# Tuning a minibinder against a halobacterial Zn-dependent hydrolase

The target is a Zn-dependent hydrolase from Halobacteria.

Target sequence: MPVEIVEDVYDITCLDEPEGKRFRAFLFTAGTPTLFDTGLERTTDALVEGIAEVGVKPERVVITHGDGDHIGGFDHVVEAFDVETWVPEGLDVETEHEPDNRYGDGDRIGRFTAIHLPGHEPENHGLIDEDAGIVVLGDALSGADQRGLPAGYFHLPPAVYSQDLNLAEESLERLLAYEFEVGLVYHGSSVTEDARAKVGRYVEFPGK

Starting binder: SLVLKRVLKQMEALVDELVDKENQAETKKAVEKWIEDAKTNPEYMKVVEELAANPNDKERTMDVIARVVHAYLQ

Folding the sequences together gives this model.
Amino acid sequence: MPVEIVEDVYDITCLDEPEGKRFRAFLFTAGTPTLFDTGLERTTDALVEGIAEVGVKPERVVITHGDGDHIGGFDHVVEAFDVETWVPEGLDVETEHEPDNRYGDGDRIGRFTAIHLPGHEPENHGLIDEDAGIVVLGDALSGADQRGLPAGYFHLPPAVYSQDLNLAEESLERLLAYEFEVGLVYHGSSVTEDARAKVGRYVEFPGK
Amino acid sequence: SLVLKRVLKQMEALVDELVDKENQAETKKAVEKWIEDAKTNPEYMKVVEELAANPNDKERTMDVIARVVHAYLQ
């Protein structure tokens, strides 16, 4: 069931199972409707049904990185909707449909600016609508409630799921070049207030 | 030291208030390890002193707890 997490932005949870198996995409409905990520291949019917419940068809799909719980529904979304498609530069895709466009750090996709945030995956990007103050973080950060902390705080993804934690920590500094109040995450709960300040405190925390 | 004990209590009180019961013990262990490391790590001690100066700032305290949990629970 989609949730309007902030004005004109819907969290479309495709699967919500015990032990934190929660997969989602975000649909931005204002302007050119844009879907960020596509969930797992096996959750594609739930994704398409969730989009239909919102009542706004995406015209663009943007992939934040190539993990299967983000790119897995790509082909189905392309078949179900008339979308232009965007994937990170350098990502080797195994999709049936060839992506229309590739993007890298600093590129504009409509009103969004791409921010290269490597560490979890080398191709991970955030995408920011700076006028709205909303950043889609891919897996650069997760919600701390994955670890039983309260919702509304970030943490870095667990080491077992990240290729380079030091790089992941360092890349967070790139977010501080931008203004945002909302950080959308794919695992755990999104941060909908003071997100930039929370990232700043995370960056300022001394390394171990 | 007195400041380390005070901040440990500040952090653990917030753990008791806001962290899920099944995660409280491991979260406290991480916090305790970090406080012990602050005795010999001047950068950690700066964070401790900032928390001590802001004892009612739950947001900042929880941000530090979340970062400590990440660093100390792998």
């Amino acid at each position: 069931m989609p949730v309007e997490i902030v004005e004109d932005v819907y969290d479309i949870t495709c699967l919500d199972e015990p032990e934190g198996k929660r997969f989602r995409a975000f649909l931005f409905t204002a302007g050119t409707p844009t879907l960020f990520d596509t969930g797992l291949e096996r959750t594609t019917d739930a994704l398409v049904e969730g989009i239909a419940e919102v009542g706004v068809k995406p015209e663009r799909v943007v992939i934040t990185h190539g993990d299967g719980d983000h790119i897995g529904g790509f082909d189905h979304v392309v078949e179900a909707f008339d979308v232009e498609t965007w994937v990170p530069e350098g990502l080797d895709v195994e999709t049936e449909h060839e992506p229309d466009n590739r993007y890298g750090d600093g590129d504009r996709i409509g009103r969004f600016t791409a921010i290269h945030l490597p560490g979890h995956e080398p191709e991970n990007h955030g995408l920011i609508d700076e006028d709205a103050g909303i950043v889609v973080l891919g897996d650069a950060l997760s919600g701390a409630d994955q670890r039983g902390l309260p919702a509304g705080y970030f943490h870095l993804p667990p080491a077992v799921y990240s290729q380079d934690l030091n790089l992941a920590e360092e890349s967070l500094e790139r977010l501080l070049a931008y203004e945002f109040e909302v950080g959308l995450v794919y695992h755990g709960s999104s941060v909908t207030e003071d997100a930039r300040a929370k990232v700043g405190r995370y960056v300022e925390f001394p390394g171990k | 030291s007195l400041v380390l004990k005070r901040v440990l209590k500040q952090m653990e009180a917030l753990v008791d208030e806001l962290v899920d019961k099944e995660n409280q013990a491991e979260t406290k262990k991480a916090v305790e390890k970090w406080i012990e490391d602050a005795k010999t790590n001047p950068e950690y001690m700066k964070v401790v002193e900032e928390l001590a100066a802001n004892p009612n700032d739950k947001e900042r305290t929880m941000d530090v707890i979340a970062r400590v949990v990440h660093a100390y629970l792998q």

All structures and binding outcomes here are computed predictions, and none comes from an experiment.

## The C-terminal end of the binder

Candidate 1, H70→N + L73→A, underperforms in silico against the starting design, which remains the reference. In helix 4, H70 hydrogen-bonds to the backbone of target L156 and rests against L156 and L165. With the changes the binder shifts, and N70 bonds to the backbone of target F154 instead, beside Y153 and K198. The backbone hydrogen bond from binder position 73 to target R147 also disappears. Either change could be behind the shift.

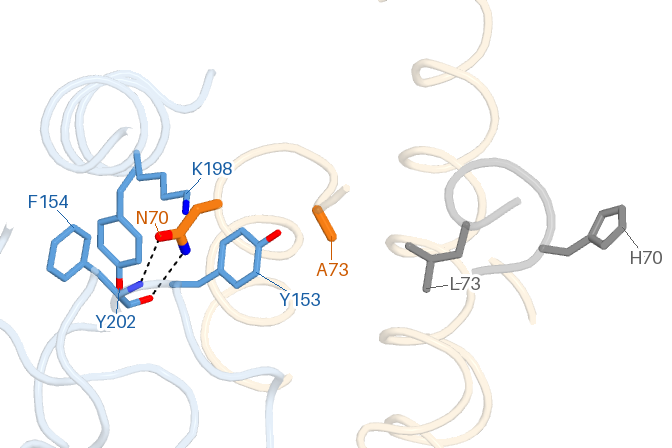
H70→N + L73→A near target Y153, F154, K198 and Y202, with the old binder laid onto the new pose (old side chains gray, new ones orange, target residues blue). Dashes in these pictures mark polar contacts in a single prediction; a bond that most other predictions lack is treated as absent in the text.

## The first loop and helix 4, facing target G148 to Y153 and F205

With V19→Y + V68→D, predicted binding of candidate 2 is sharply reduced. In the reference, loop residue V19 lies against target L149, and V68 in helix 4 against target F205. The variant cannot be placed reliably, so its contacts are unknown. Tyrosine may be too large for the loop site, and aspartate would bring a charge to a nonpolar surface.

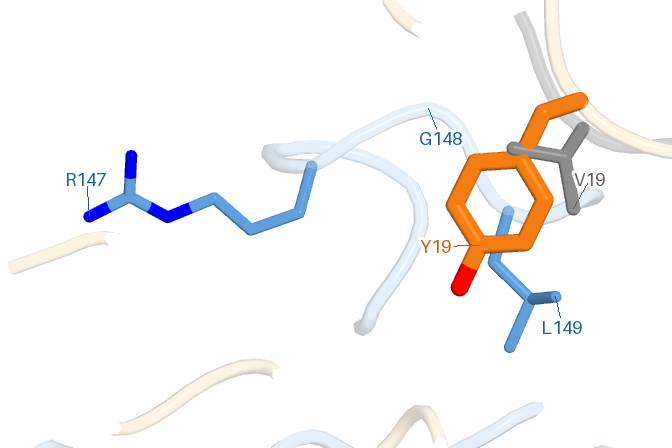
V19→Y beside target R147, G148 and L149.

Candidate 3 carries E59→F + R60→Q + M62→K, and the modelled interaction gets much weaker. Early in helix 4, E59 forms a salt bridge with target K198 and a hydrogen bond with Y153, while binder M62 covers target L149, P150 and Y153. No dependable binding mode emerges for the variant. Removing R60 should ease repulsion from target R201, but any benefit is probably outweighed by losing the acid or putting lysine on a hydrophobic patch.

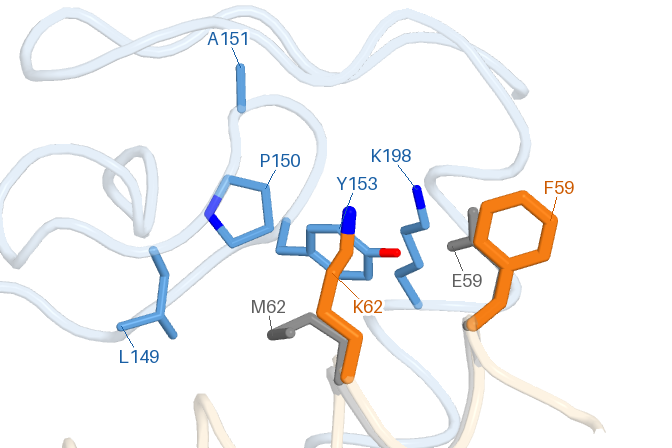
E59→F and M62→K near target L149, P150, Y153 and K198, with the variant laid onto the earlier design's pose.

D20→S + V68→F, candidate 4, is expected to reduce affinity. Binder D20 holds target G148 through a hydrogen bond between backbones, which serine could in principle keep. Phenylalanine at 68 stays nonpolar but may crowd target F205. The variant's placement is too uncertain to check either idea.

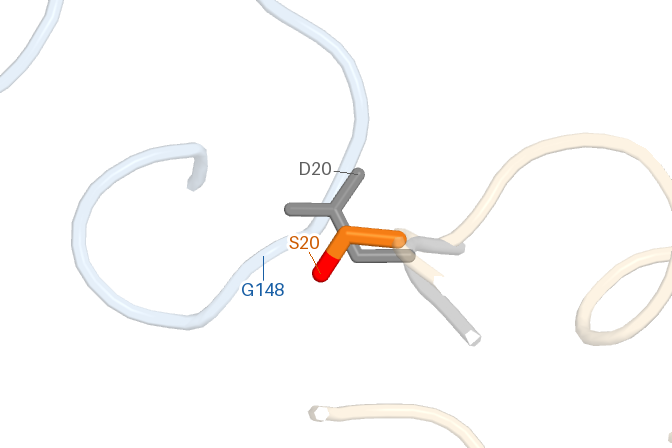
D20→S next to target G148.

Predicted binding is essentially unchanged for candidate 5, D20→A + D63→E, and the start stays the reference. A20 keeps the backbone bond to target G148, so that bond does not need aspartate. In helix 4, E63 preserves the salt bridge to target R201 and the contact with Y153, as suits a swap between acids. Binder N23 also picks up a contact with target R147, without evident benefit.

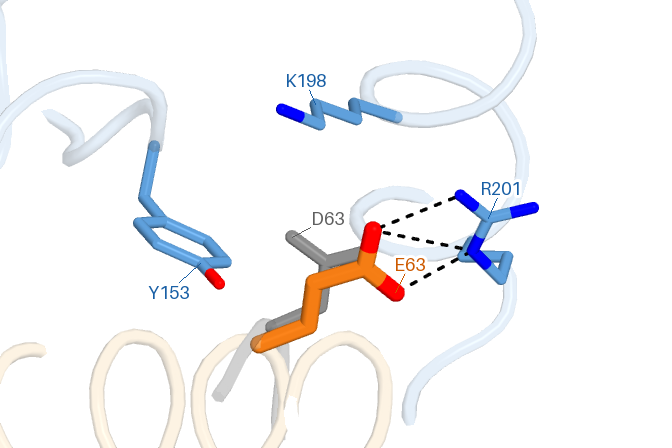
D63→E among target Y153, K198 and R201.

## Helices 3 and 4, from target R147 to P206

Candidate 6, V47→A + H70→D, outperforms the reference in silico and replaces it. D70 retains the hydrogen bond to the backbone of target L156, and adds a salt bridge with R147, a hydrogen bond to Y202 and contact with H155. Binder D63 also gains a salt bridge to target K198. In helix 3, A47 gives up valine's packing against target F205 and P206. A small acid among these polar groups is the likelier source of the gain, though neither change is tested alone.

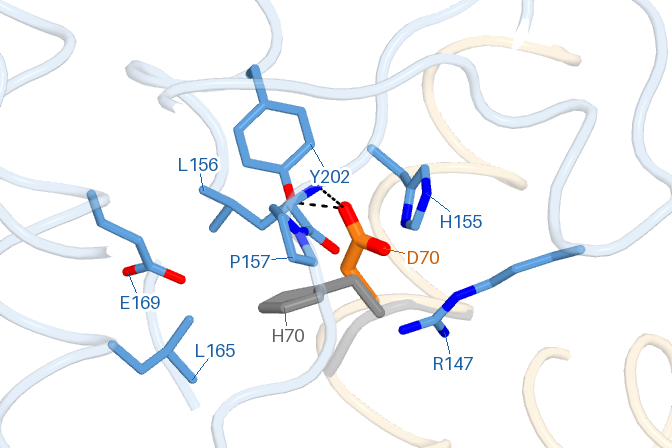
H70→D with surrounding target residues, including R147, H155, L156 and Y202.

For candidate 7, E43→I + M62→S, the modelled interaction gets far weaker. Binder E43 in helix 3 normally leans on target P206, and binder M62 on target L149, P150 and Y153. The variant has no trustworthy docked position. Serine is probably too short and polar to cover methionine's patch, although the branched isoleucine at 43 may contribute.

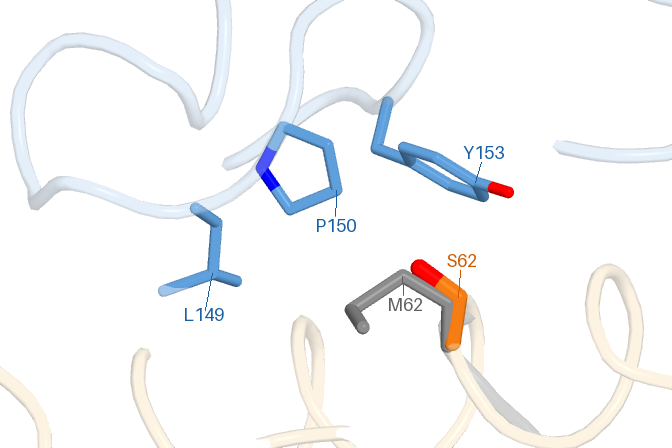
M62→S near target L149, P150 and Y153, with the variant laid onto the earlier design's pose.

E59→I + A66→Y + R67→M is expected to reduce affinity greatly in candidate 8. These helix 4 changes remove the charges that pair binder E59 with target K198 and binder R67 with target E169. They also put a large ring where A66 only grazes target L149 and F154. Crowding and lost polar contacts are both plausible, but the modelled complex is too uncertain to separate them.

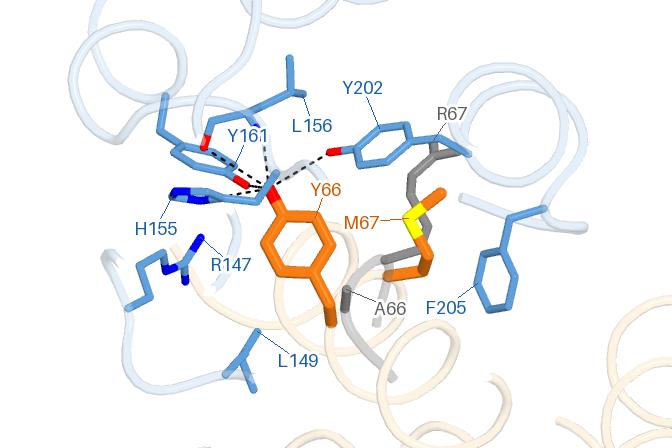
A66→Y and R67→M near target R147, L149, H155, Y202 and F205.

## The surface around target G148, Y153 and R201

Candidate 9, D20→S + K58→Y, underperforms in silico. S20 keeps the backbone bond to target G148 but no longer sits snugly against it. Position 58 in helix 4 hardly reaches target Y153 with either side chain. Elsewhere, binder Y44 trades its contact with target F205 for a hydrogen bond to the G207 backbone. Looser loop packing may matter, but these small differences give no firm explanation.

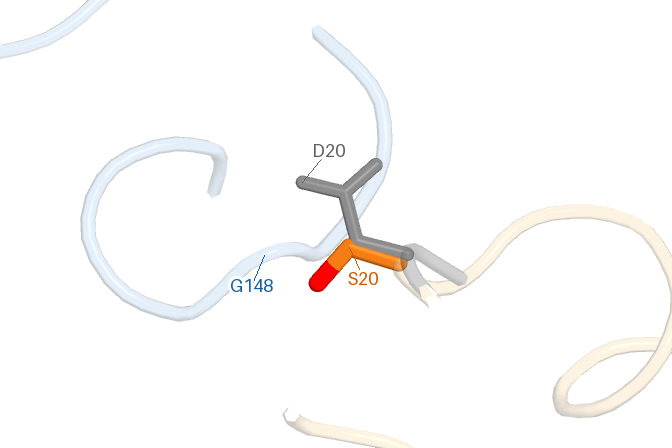
D20→S alongside target G148.

With D63→E + A66→L, candidate 10 has reduced predicted binding. L66 reaches target L149 and Y153, but binder M62 loses its own contact with L149, and binder N23 and Y44 lose target G148 and F205, respectively. E63 pairs with target R201 but no longer with K198. Leucine may fill its space at its neighbours' expense.

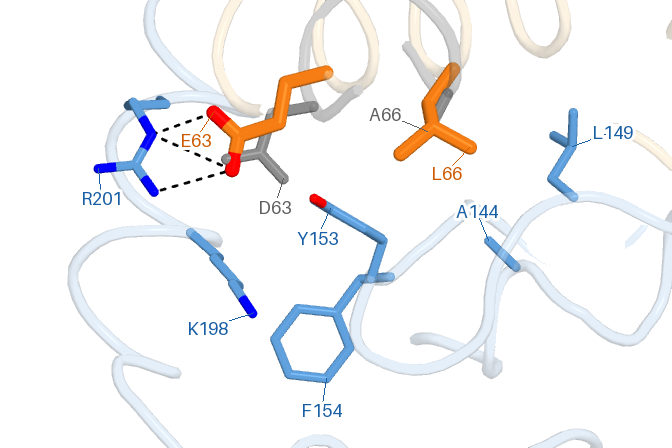
D63→E + A66→L facing target A144, L149, Y153, F154, K198 and R201.

With D63→E + A71→L, candidate 11 has improved predicted binding and becomes the reference. Late in helix 4, A71 only brushes target K208, whereas L71 settles against target F205 and G207. Binder Y44 gains hydrogen bonds to the backbones of target G207 and K208. E63 again keeps the salt bridge to target R201 and drops K198. Since D63→E also appears in a neutral and a weaker candidate, the added nonpolar reach at 71 is the more likely benefit.

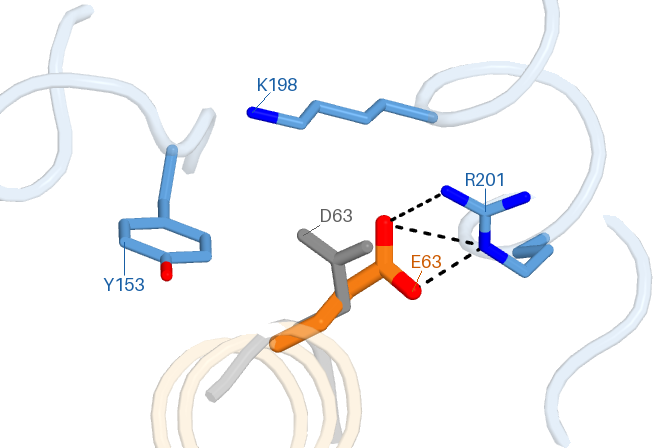
D63→E beside target Y153, K198 and R201.

## Helices 1 and 4, from target A144 to L156

Candidate 12, L18→E + A47→V + A66→V, is expected to enhance affinity, and all its changes carry forward. V66 fits against target A144, L149 and Y153, where alanine made little contact. The restored V47 regains target F205 and P206, while E18 in helix 1 largely lets go of target P150. Target L149 now meets binder V69 instead of M62. Valine may be a better size for position 66 than leucine or tyrosine, but the return of V47 could also explain the gain.

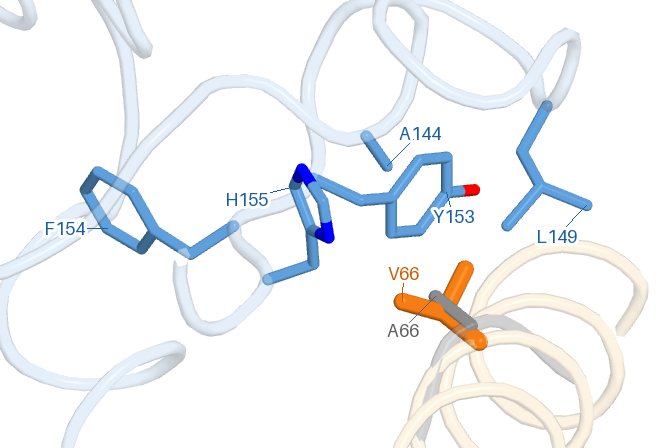
A66→V among target A144, L149, Y153, F154 and H155.

In candidate 13, E18→L + D20→S + E63→D, the modelled interaction gets weaker. L18 recovers target P150, and S20 and D63 keep their predecessors' contacts. The visible loss is a hydrogen bond from binder N23 to the backbone of target R147, so contacts at the changed sites do not explain the result. Every candidate with D20→S has fared worse, though always with other changes present.

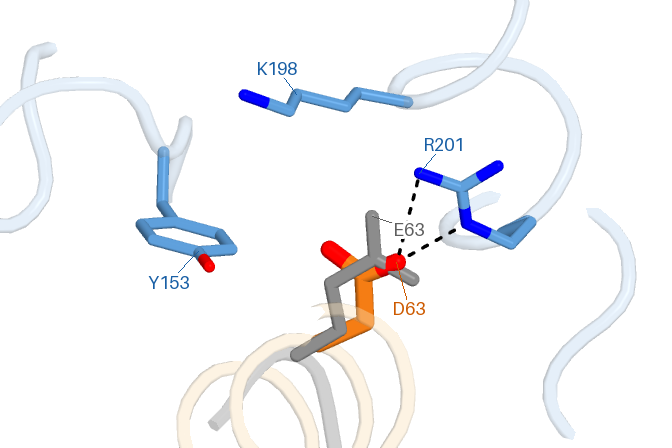
E63→D near target Y153, K198 and R201.

D20→I + D70→V, candidate 14, underperforms in silico. I20 maintains the backbone bond and packing at target G148. V70 still touches target H155 but cannot make aspartate's hydrogen bonds to H155, Y202 and the L156 backbone. Leaving those polar groups without their partner is the probable cost, despite a regained backbone bond from binder L73 to target R147.

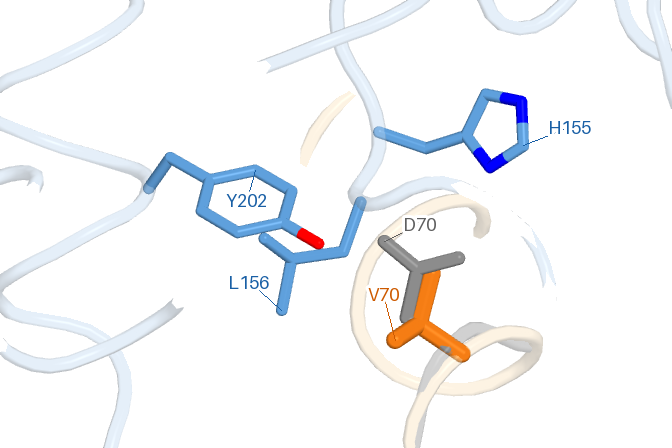
D70→V beside target H155, L156 and Y202.

## Helix 4 against target E169 and R201 to K208

Predicted binding is improved in candidate 15, R67→F + V68→I, which takes over as the reference. R67 forms a salt bridge with target E169 and a hydrogen bond to the Y202 backbone. F67 gives up both and lies against target R201, Y202 and F205. Binder E59 also loses its salt bridge to target K198 while gaining a backbone hydrogen bond to Y153. Because I68, like valine, only skims target F205, the likelier explanation is that a ring at 67 suits this largely aromatic surface.

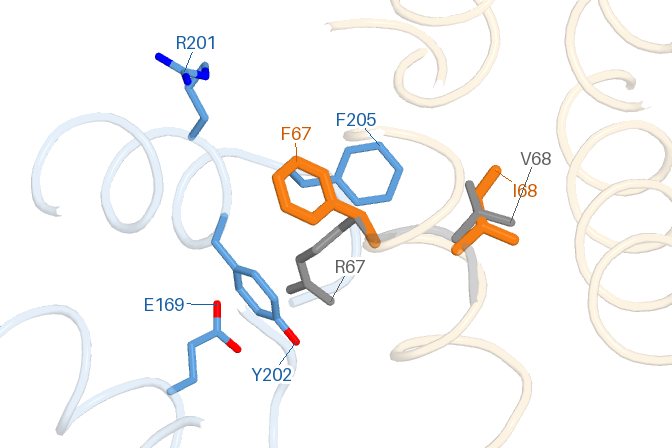
R67→F + V68→I facing target E169, R201, Y202 and F205.

Candidate 16, F67→R + L71→K + Q74→R, is expected to reduce affinity. Each new side chain forms a salt bridge with target E169, and contacts with target F205, G207 and L165 persist. However, binder N23 and E59 lose their hydrogen bonds to target R147 and Y153, respectively. Positive charges gathered around one acid may repel each other and be costly to remove from water, so extra salt bridges need not help.

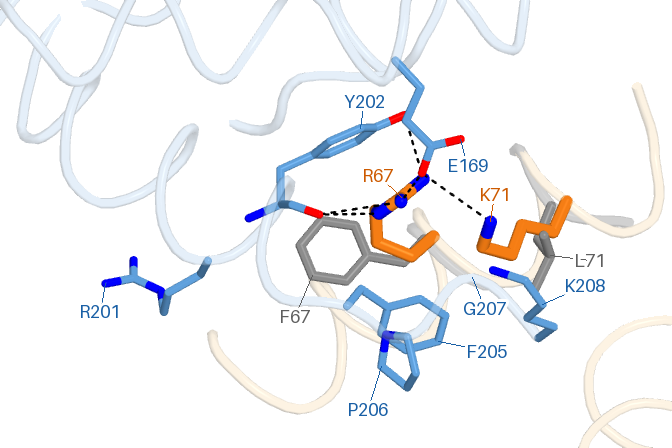
F67→R and L71→K near target E169, R201, Y202 and F205 to K208.

## The whole interface

Candidate 15 is the best design overall, with a confidently modelled interface and predicted binding much improved over the start. It carries L18→E + D63→E + A66→V + R67→F + V68→I + H70→D + A71→L.

Final binder: SLVLKRVLKQMEALVDEEVDKENQAETKKAVEKWIEDAKTNPEYMKVVEELAANPNDKERTMEVIVFIVDLYLQ

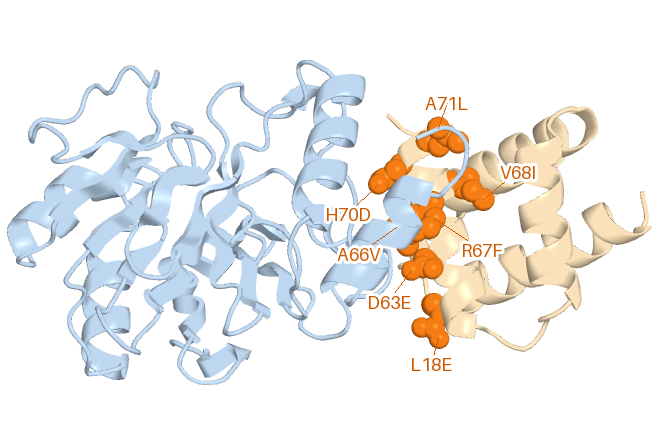
The final complex, with the target pale blue, the binder pale orange and side chains that differ from the start as orange spheres.

The predictions favor an interface carried by helix 4, with acids at its polar sites. Aspartate at 70 meets target R147, H155, L156 and Y202, and either acid at 63 pairs with target R201. Around them, nonpolar side chains are favored: methionine at 62 on target P150 and Y153, a compact valine at 66 by target A144 and L149, phenylalanine at 67 on target Y202 and F205, and leucine at 71 by target G207. Binder V47 adds cover for target F205 and P206, binder E59 rests on target Y153, and the first loop supplies V19 for target L149 and a backbone bond from position 20 to target G148.

The predictions disfavor polar or charged replacements for M62, bulky residues at 19 or 66, aspartate or phenylalanine at 68, serine at 20, loss of the acid at 59 or 70, and clustered positive charge near the binder's C-terminus. Every candidate combines changes, so each of these preferences is an inference from groups of changes and their modelled contacts.